# Nanobody substitutions against a Nocardia recombinase domain

The target is a resolvase/invertase-type recombinase catalytic domain-containing protein from *Nocardia cyriacigeorgica*.

Target sequence: MIPSHFENSILHTHPNPPSAARLPRPHAIGYLRADRTTNPGFTHARLRLLAIAHGYHLTHILTVPGQDPTTDLLRLLRTLTPDTEAILTPDPTHLTDRQTHVLRTFCALHTGGDLHPRVHIAR

Starting nanobody binder, numbered sequentially: EVQLVESGGGLVQAGDSLRLSCTASGRTSGIFAMAWFRQAPGKEREFVSVIVLVNSLTDYADSVRGRFSISADSAKNTVYLQMNSLKPEDTAVYYCAVSNTRTFSLLFRRGGYDHWGQGTQVTVSS

Co-folded model of the target and the binder:
């Protein structure tokens, strides 16, 4: 005979989870250059799949001409909110090295399947 | 506590140039961005220019773009505002401010800044 001295009362303490336990997904913005995009519909679909794969809520996709990297960078930066945790691009060719360096001070980057974490800043 | 001291204000004629300085002292290790704001009599304090210290990214209010230039000297904990082609509309008290926010859009707003200097007067006569 196996003793049943188990005093597990988990069924008596099964309240609804608090809403904080169902935190919203972190936000991401998709970013692509028109001059690096041969099939926009397919590229948008790939960005949505990438967001799903990494657990992001993709808020929108910003498409830029690609002609002025400084203007494009400032335009993208101005769209970031405190909730934006990542930028998603189809591949690394959509960002210059300088744009990548600057953006990583604000958020993480996913360039295709590669993750570039947000830069830790200690001053 | 961070302390900010502005200098370089004065009375100039329209078309002249002026260079403002702001030196940060105290606990400066958390500063992400430094900015200039200005306040004309009877008006709200408005954004002028910002520099992100780690990467030297700069931006400007449209009213000063092309005339004003912000720069920093990290060895001196100092930010500068070079003001060229000054107009009477530039007359204001100029304030230096610092922020530790890493949200770029907040850097254009007064509420994105934690510490402020006492201000330096710039007066541009016509």

All structures and binding outcomes here are computed predictions, and none has been measured.

## V54N+R102W+S105F

In what direction, if any, would V54N+R102W+S105F move binding relative to the reference (the best design so far, initially the starting nanobody)?

Result: Downward, by prediction. In CDR3, binder Arg102 hydrogen-bonds to the backbone of target Thr105 and Val119, and binder Ser105 to that of target Leu80. The aromatic replacements pack against the target but lose these bonds. In CDR2, Asn54 only grazes target Thr105, where valine packs. Any of these losses could contribute.

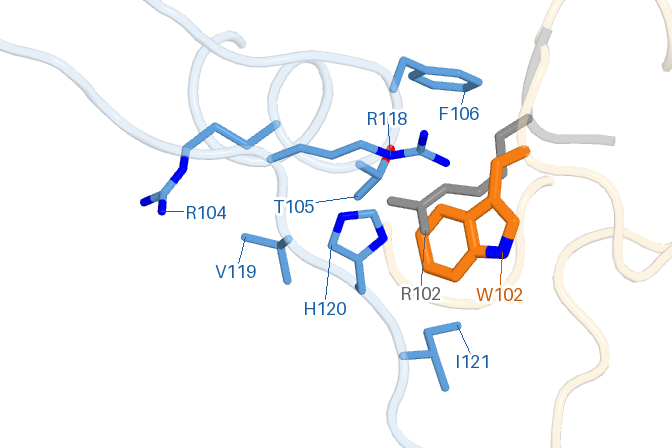
R102W near target Thr105, Arg118 and Val119, with the old side chain gray, the new one orange and target residues blue. Each close-up shows one of several predicted models, with close polar atoms joined by dashes; the text counts only contacts that most of the models share.

## L53D+N55T

Does L53D+N55T in CDR2 strengthen binding to the target?

Result: No, predicted binding gets weaker. The mutant has no reliable pose. In the reference, binder Asn55 packs against target Val102 and hydrogen-bonds to target Thr105, which the shorter threonine may not reach. Binder Leu53 has no steady contact, but a charge there could disturb the loop.

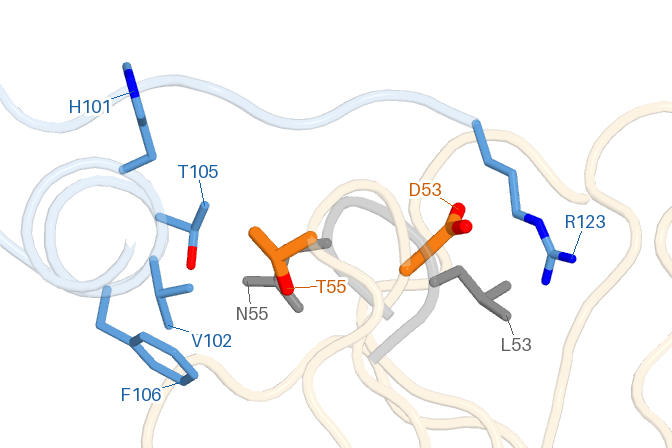
N55T and L53D near target Val102 and Thr105.

## N55V+L57A

Predict the consequence of N55V+L57A for target engagement.

Result: Probably much weaker engagement. The mutant cannot be placed with confidence. Binder Leu57 sits against a hydrophobic helical patch of target Leu74, Leu77, Val102 and Phe106, which alanine would cover poorly. Val55 also lacks the amide that bonds to target Thr105.

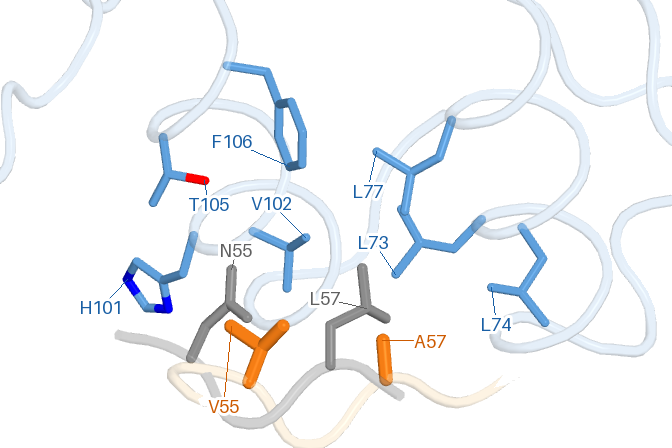
N55V and L57A near target Leu74, Leu77, Val102 and Thr105.

## L57R+T58V+R102N

Which way, if any, would L57R+T58V+R102N move binding?

Result: Sharply downward, in the prediction. No dependable pose emerges. Binder Arg57 would bring charge to the hydrophobic patch, while Asn102 may be too short to keep arginine's backbone bonds. Binder Thr58 only brushes target Leu74, so its replacement is harder to interpret.

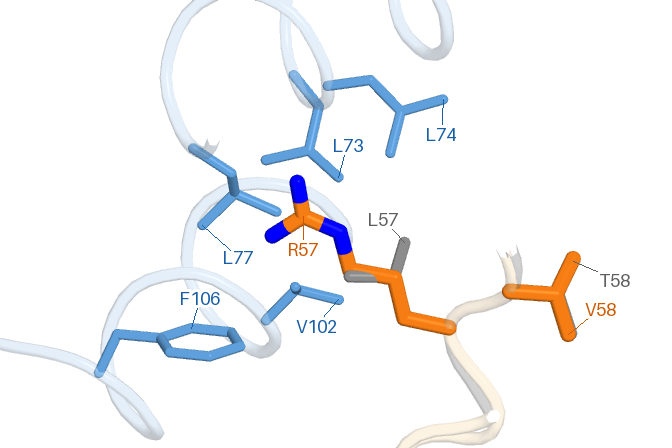
L57R and T58V near target Leu74, Leu77 and Phe106, with the mutant laid onto the reference pose.

## S29P+L57P+R102N

Does S29P+L57P+R102N strengthen binding?

Result: No, computed binding gets far weaker. Again the pose is uncertain. The mutant gives up the same leucine and arginine as the previous one, making them plausible causes. Proline could also distort CDR2, or CDR1, where binder Ser29 rests against target Arg123.

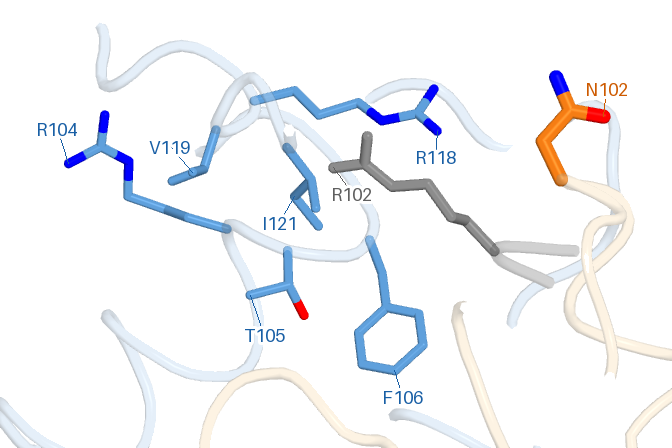
R102N near target Thr105, Arg118 and Val119, with the mutant laid onto the reference pose.

## F32Q+L53Y

Predict the consequence of F32Q+L53Y for target engagement.

Result: Probably much weaker engagement. The modelled placement is unreliable. Binder Phe32 in CDR1 packs against target Phe106 and Ile121, nonpolar partners that glutamine would suit poorly. Tyr53 adds bulk at a binder position without steady contact, and its share is unknown.

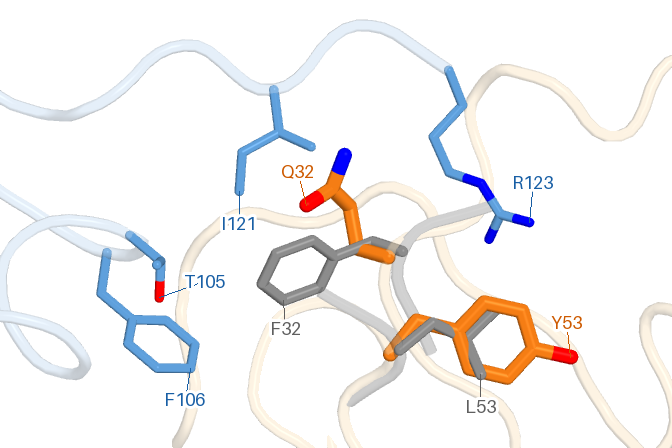
F32Q and L53Y near target Phe106 and Ile121.

## L57F+F104W

In what direction, if any, would L57F+F104W move binding?

Result: Downward, by prediction. Binder Phe57 gains target Leu73 but loses Phe106. In CDR3, binder Phe104 packs against target Leu74, Leu77, Arg78 and Phe106, whereas tryptophan keeps only Leu77 and Phe106. Binder Asn55 also loses its contacts, and the salt bridge from binder Asp59 to target Arg78 breaks. The larger rings may push neighboring residues out of position.

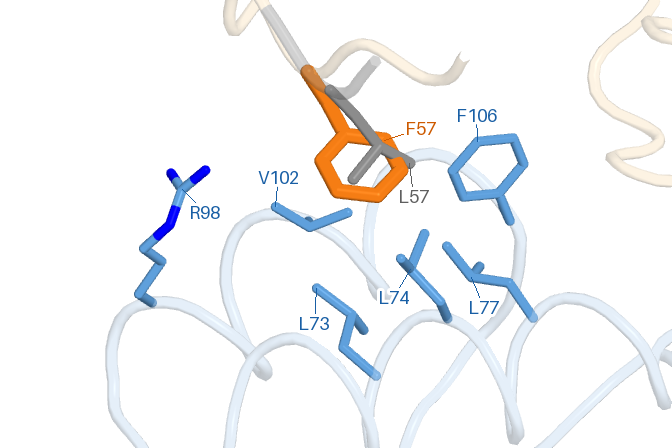
L57F near target Leu73, Leu74, Leu77 and Val102.

## T101V+R110P

Does T101V+R110P in CDR3 strengthen binding?

Result: Yes, it is predicted to strengthen binding. This mutant becomes the reference. Neither binder position touches the target steadily, before or after, so contacts do not explain the gain. Valine and proline might favor the bound shape of the loop.

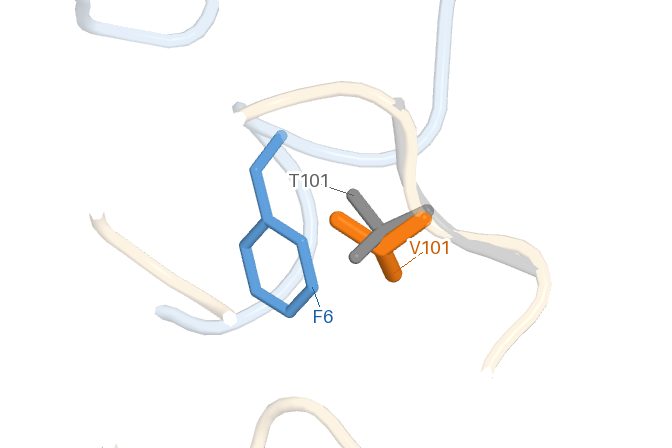
T101V with target Phe6, the previous binder laid onto the new pose.

## T58P+N100A+F108L

Predict the consequence of T58P+N100A+F108L for target engagement.

Result: Probably stronger engagement. These substitutions join the reference. Binder Pro58 grazes target Leu74 as threonine does, binder position 100 still has no steady contact, and Leu108 in CDR3 keeps phenylalanine's packing against target Arg78. Binder Leu57 even loses target Val102 and Phe106. The contacts offer no clear reason for the improvement.

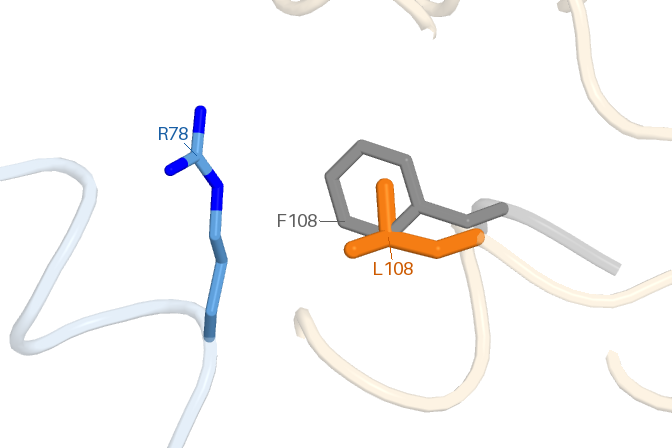
F108L beside target Arg78.

## S56D+T103A

Which way, if any, would S56D+T103A move binding?

Result: Upward, in the prediction. Both substitutions are carried forward. Binder Ala103 keeps threonine's packing against target loop residues Thr81 and Pro82, while binder position 56 still makes no steady contact. Binder Ser105 gains a backbone-to-backbone hydrogen bond with target Leu80, although binder Phe104 loses target Leu74. The smaller alanine may let the loops settle together, but Asp56 could also contribute.

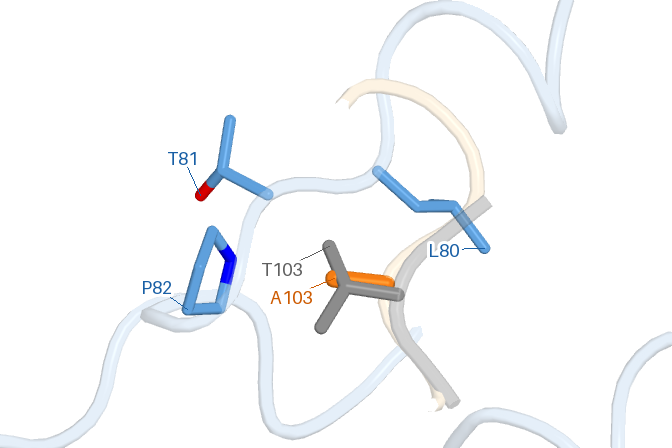
T103A near target Leu80, Thr81 and Pro82.

## A103S+S105D+L106I

Does A103S+S105D+L106I in CDR3 strengthen binding?

Result: No, predicted binding gets far weaker. Binder Asp105 touches target Leu80 but loses serine's hydrogen bonds, plausibly because a carboxylate cannot donate to a backbone carbonyl. Binder Ser103 loses target Thr81, while binder Ile106 keeps leucine's contact with target Pro82. A new bond from the backbone of binder Tyr60 to target Arg78 does not compensate.

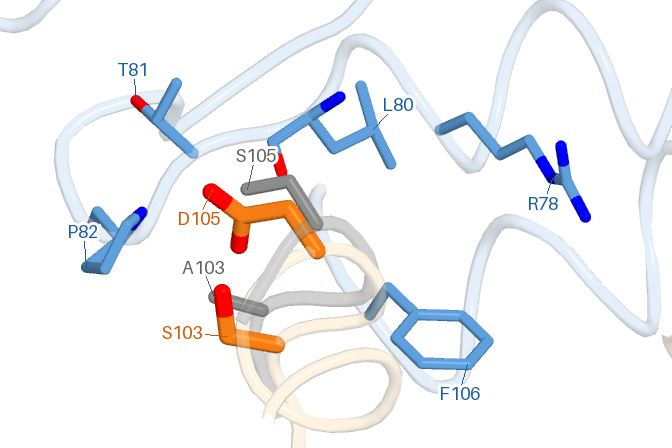
S105D and A103S near target Leu80, Thr81 and Pro82.

## P58Y+L108Q

Predict the consequence of P58Y+L108Q for target engagement.

Result: Probably much weaker engagement. Binder Gln108 scarcely reaches target Arg78, whose aliphatic stem may prefer a nonpolar neighbor such as leucine or phenylalanine. Binder Tyr58 still only grazes target Leu74. Binder Val52 loses target Phe106, and although binder Leu57 regains hydrophobic contacts, they do not rescue the mutant.

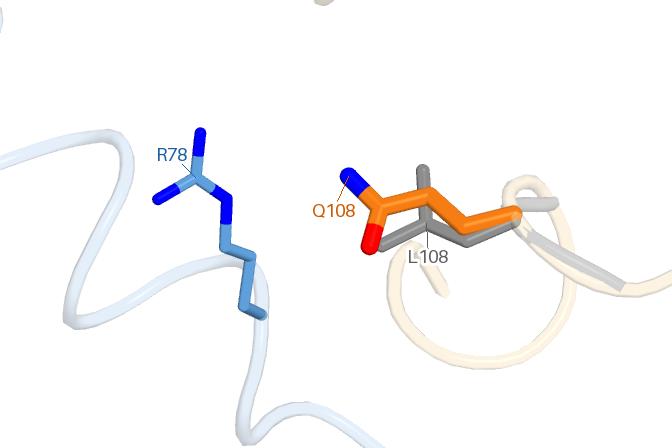
L108Q beside target Arg78, with the reference laid onto the new pose.

## F32W+N55F

In what direction, if any, would F32W+N55F move binding?

Result: Sharply downward, by prediction. Binder Phe55 packs more widely than asparagine but loses the hydrogen bonds to target Arg98 and Thr105. Binder Trp32 trades target Ile121 for Arg123. Binder Val52 and Val54 lose their packing, and the bond from binder Arg102 to target Thr105 shifts to Ile121. The added bulk seems to disrupt a close fit.

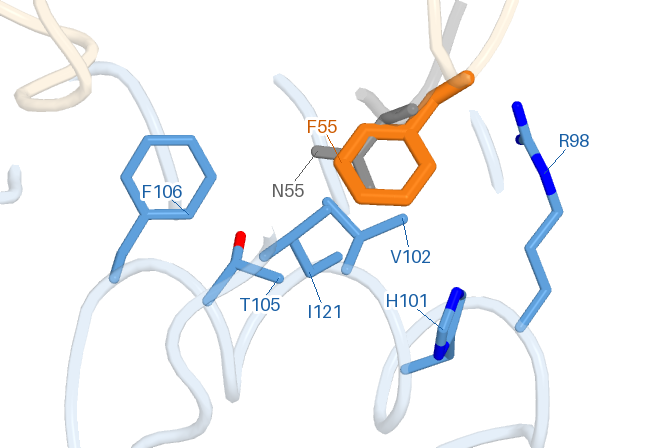
N55F near target Arg98, His101, Val102 and Thr105.

## S29D+R102W+A103V

Does S29D+R102W+A103V strengthen binding?

Result: No, computed binding gets far weaker. Binder Trp102 touches only target Arg118, so relieving the like-charge pairing there comes at the price of arginine's backbone bonds. Binder Asp29 hardly meets target Arg123, despite their opposite charges. Binder Val103 keeps alanine's contacts, yet the backbone-to-backbone bond to target Leu80 disappears, as does packing by binder Phe32 on target Ile121 and binder Leu106 on target Pro82. No single cause is isolated.

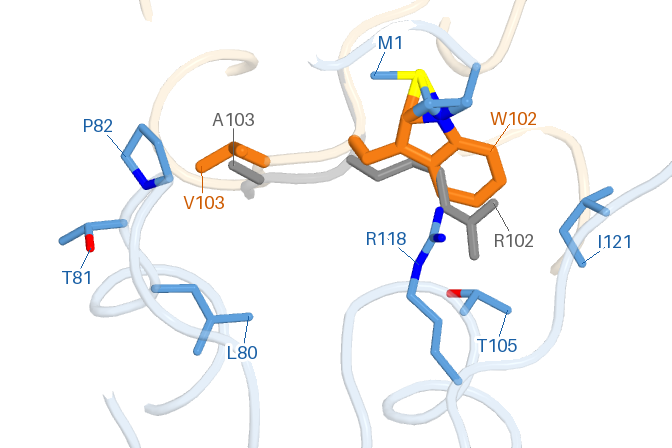
R102W and A103V near target Thr81, Pro82, Thr105 and Arg118.

## S105M+L106I

Predict the consequence of S105M+L106I for target engagement.

Result: Probably much weaker engagement. Binder Met105 rests against target Thr81 and loses the hydrogen bonds to target Leu80. Binder Ile106 still meets target Pro82, but binder Ala103 loses Thr81. Phenylalanine, aspartate and methionine at binder position 105 all forfeit bonding to target Leu80, suggesting that serine's small hydroxyl matters, although none is tested alone.

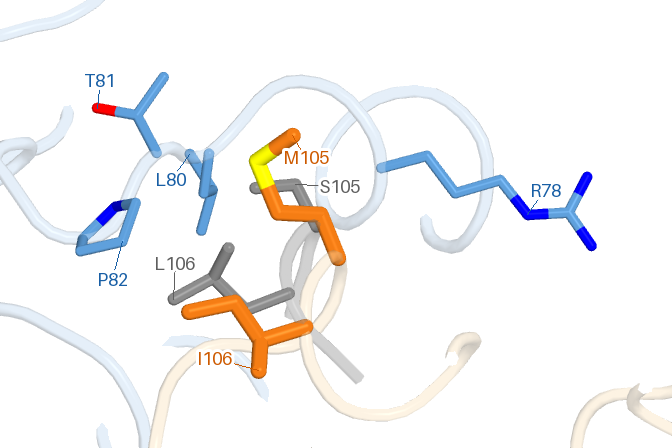
S105M and L106I near target Leu80, Thr81 and Pro82.

## The final design

The best design carries S56D+T58P+N100A+T101V+T103A+F108L+R110P. It has a confidently modelled interface and is predicted to bind far better than the starting nanobody.

Final sequence: EVQLVESGGGLVQAGDSLRLSCTASGRTSGIFAMAWFRQAPGKEREFVSVIVLVNDLPDYADSVRGRFSISADSAKNTVYLQMNSLKPEDTAVYYCAVSAVRAFSLLLRPGGYDHWGQGTQVTVSS

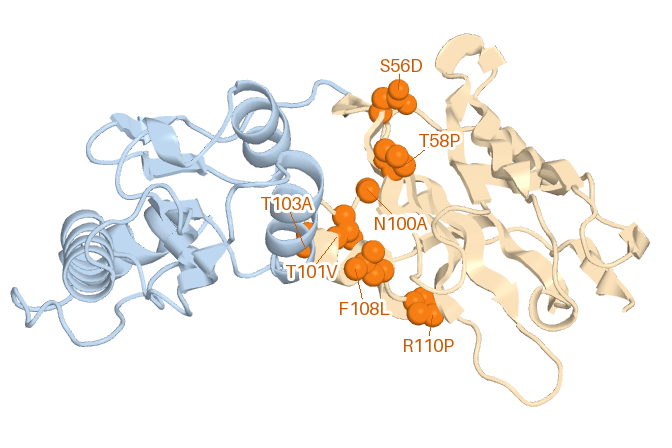
The final complex, with the target pale blue, the binder pale orange and side chains that differ from the start as orange spheres.

## What this target wants from a binder

The predictions favor closely fitted nonpolar side chains on the target's helices: binder Phe104 against target Leu77, Arg78 and Phe106, binder Phe32 against target Phe106 and Ile121, and binder Val52, Val54 and Leu108 against target Phe106, Thr105 and Arg78, respectively. Binder Leu57 has no steady contact in the final model, yet every mutant replacing it fares worse.

They also favor specific polar partners. Binder Asn55 bonds to target Thr105, binder Asp59 pairs with target Arg78, and the long binder Arg102 reaches the backbone of target Thr105 and Val119. Along target Leu80 to Pro82, the preferred binder residues are the small Ala103, the hydrogen-bonding Ser105 and the nonpolar Leu106.

The predictions argue against trading these hydrogen bonds for bulk, enlarging the aromatic residues, or making the nonpolar contacts polar. The predicted gains come from substitutions at lightly contacting or noncontacting positions that keep these anchors. Since all substitutions are made in groups, each residue's individual contribution remains an inference.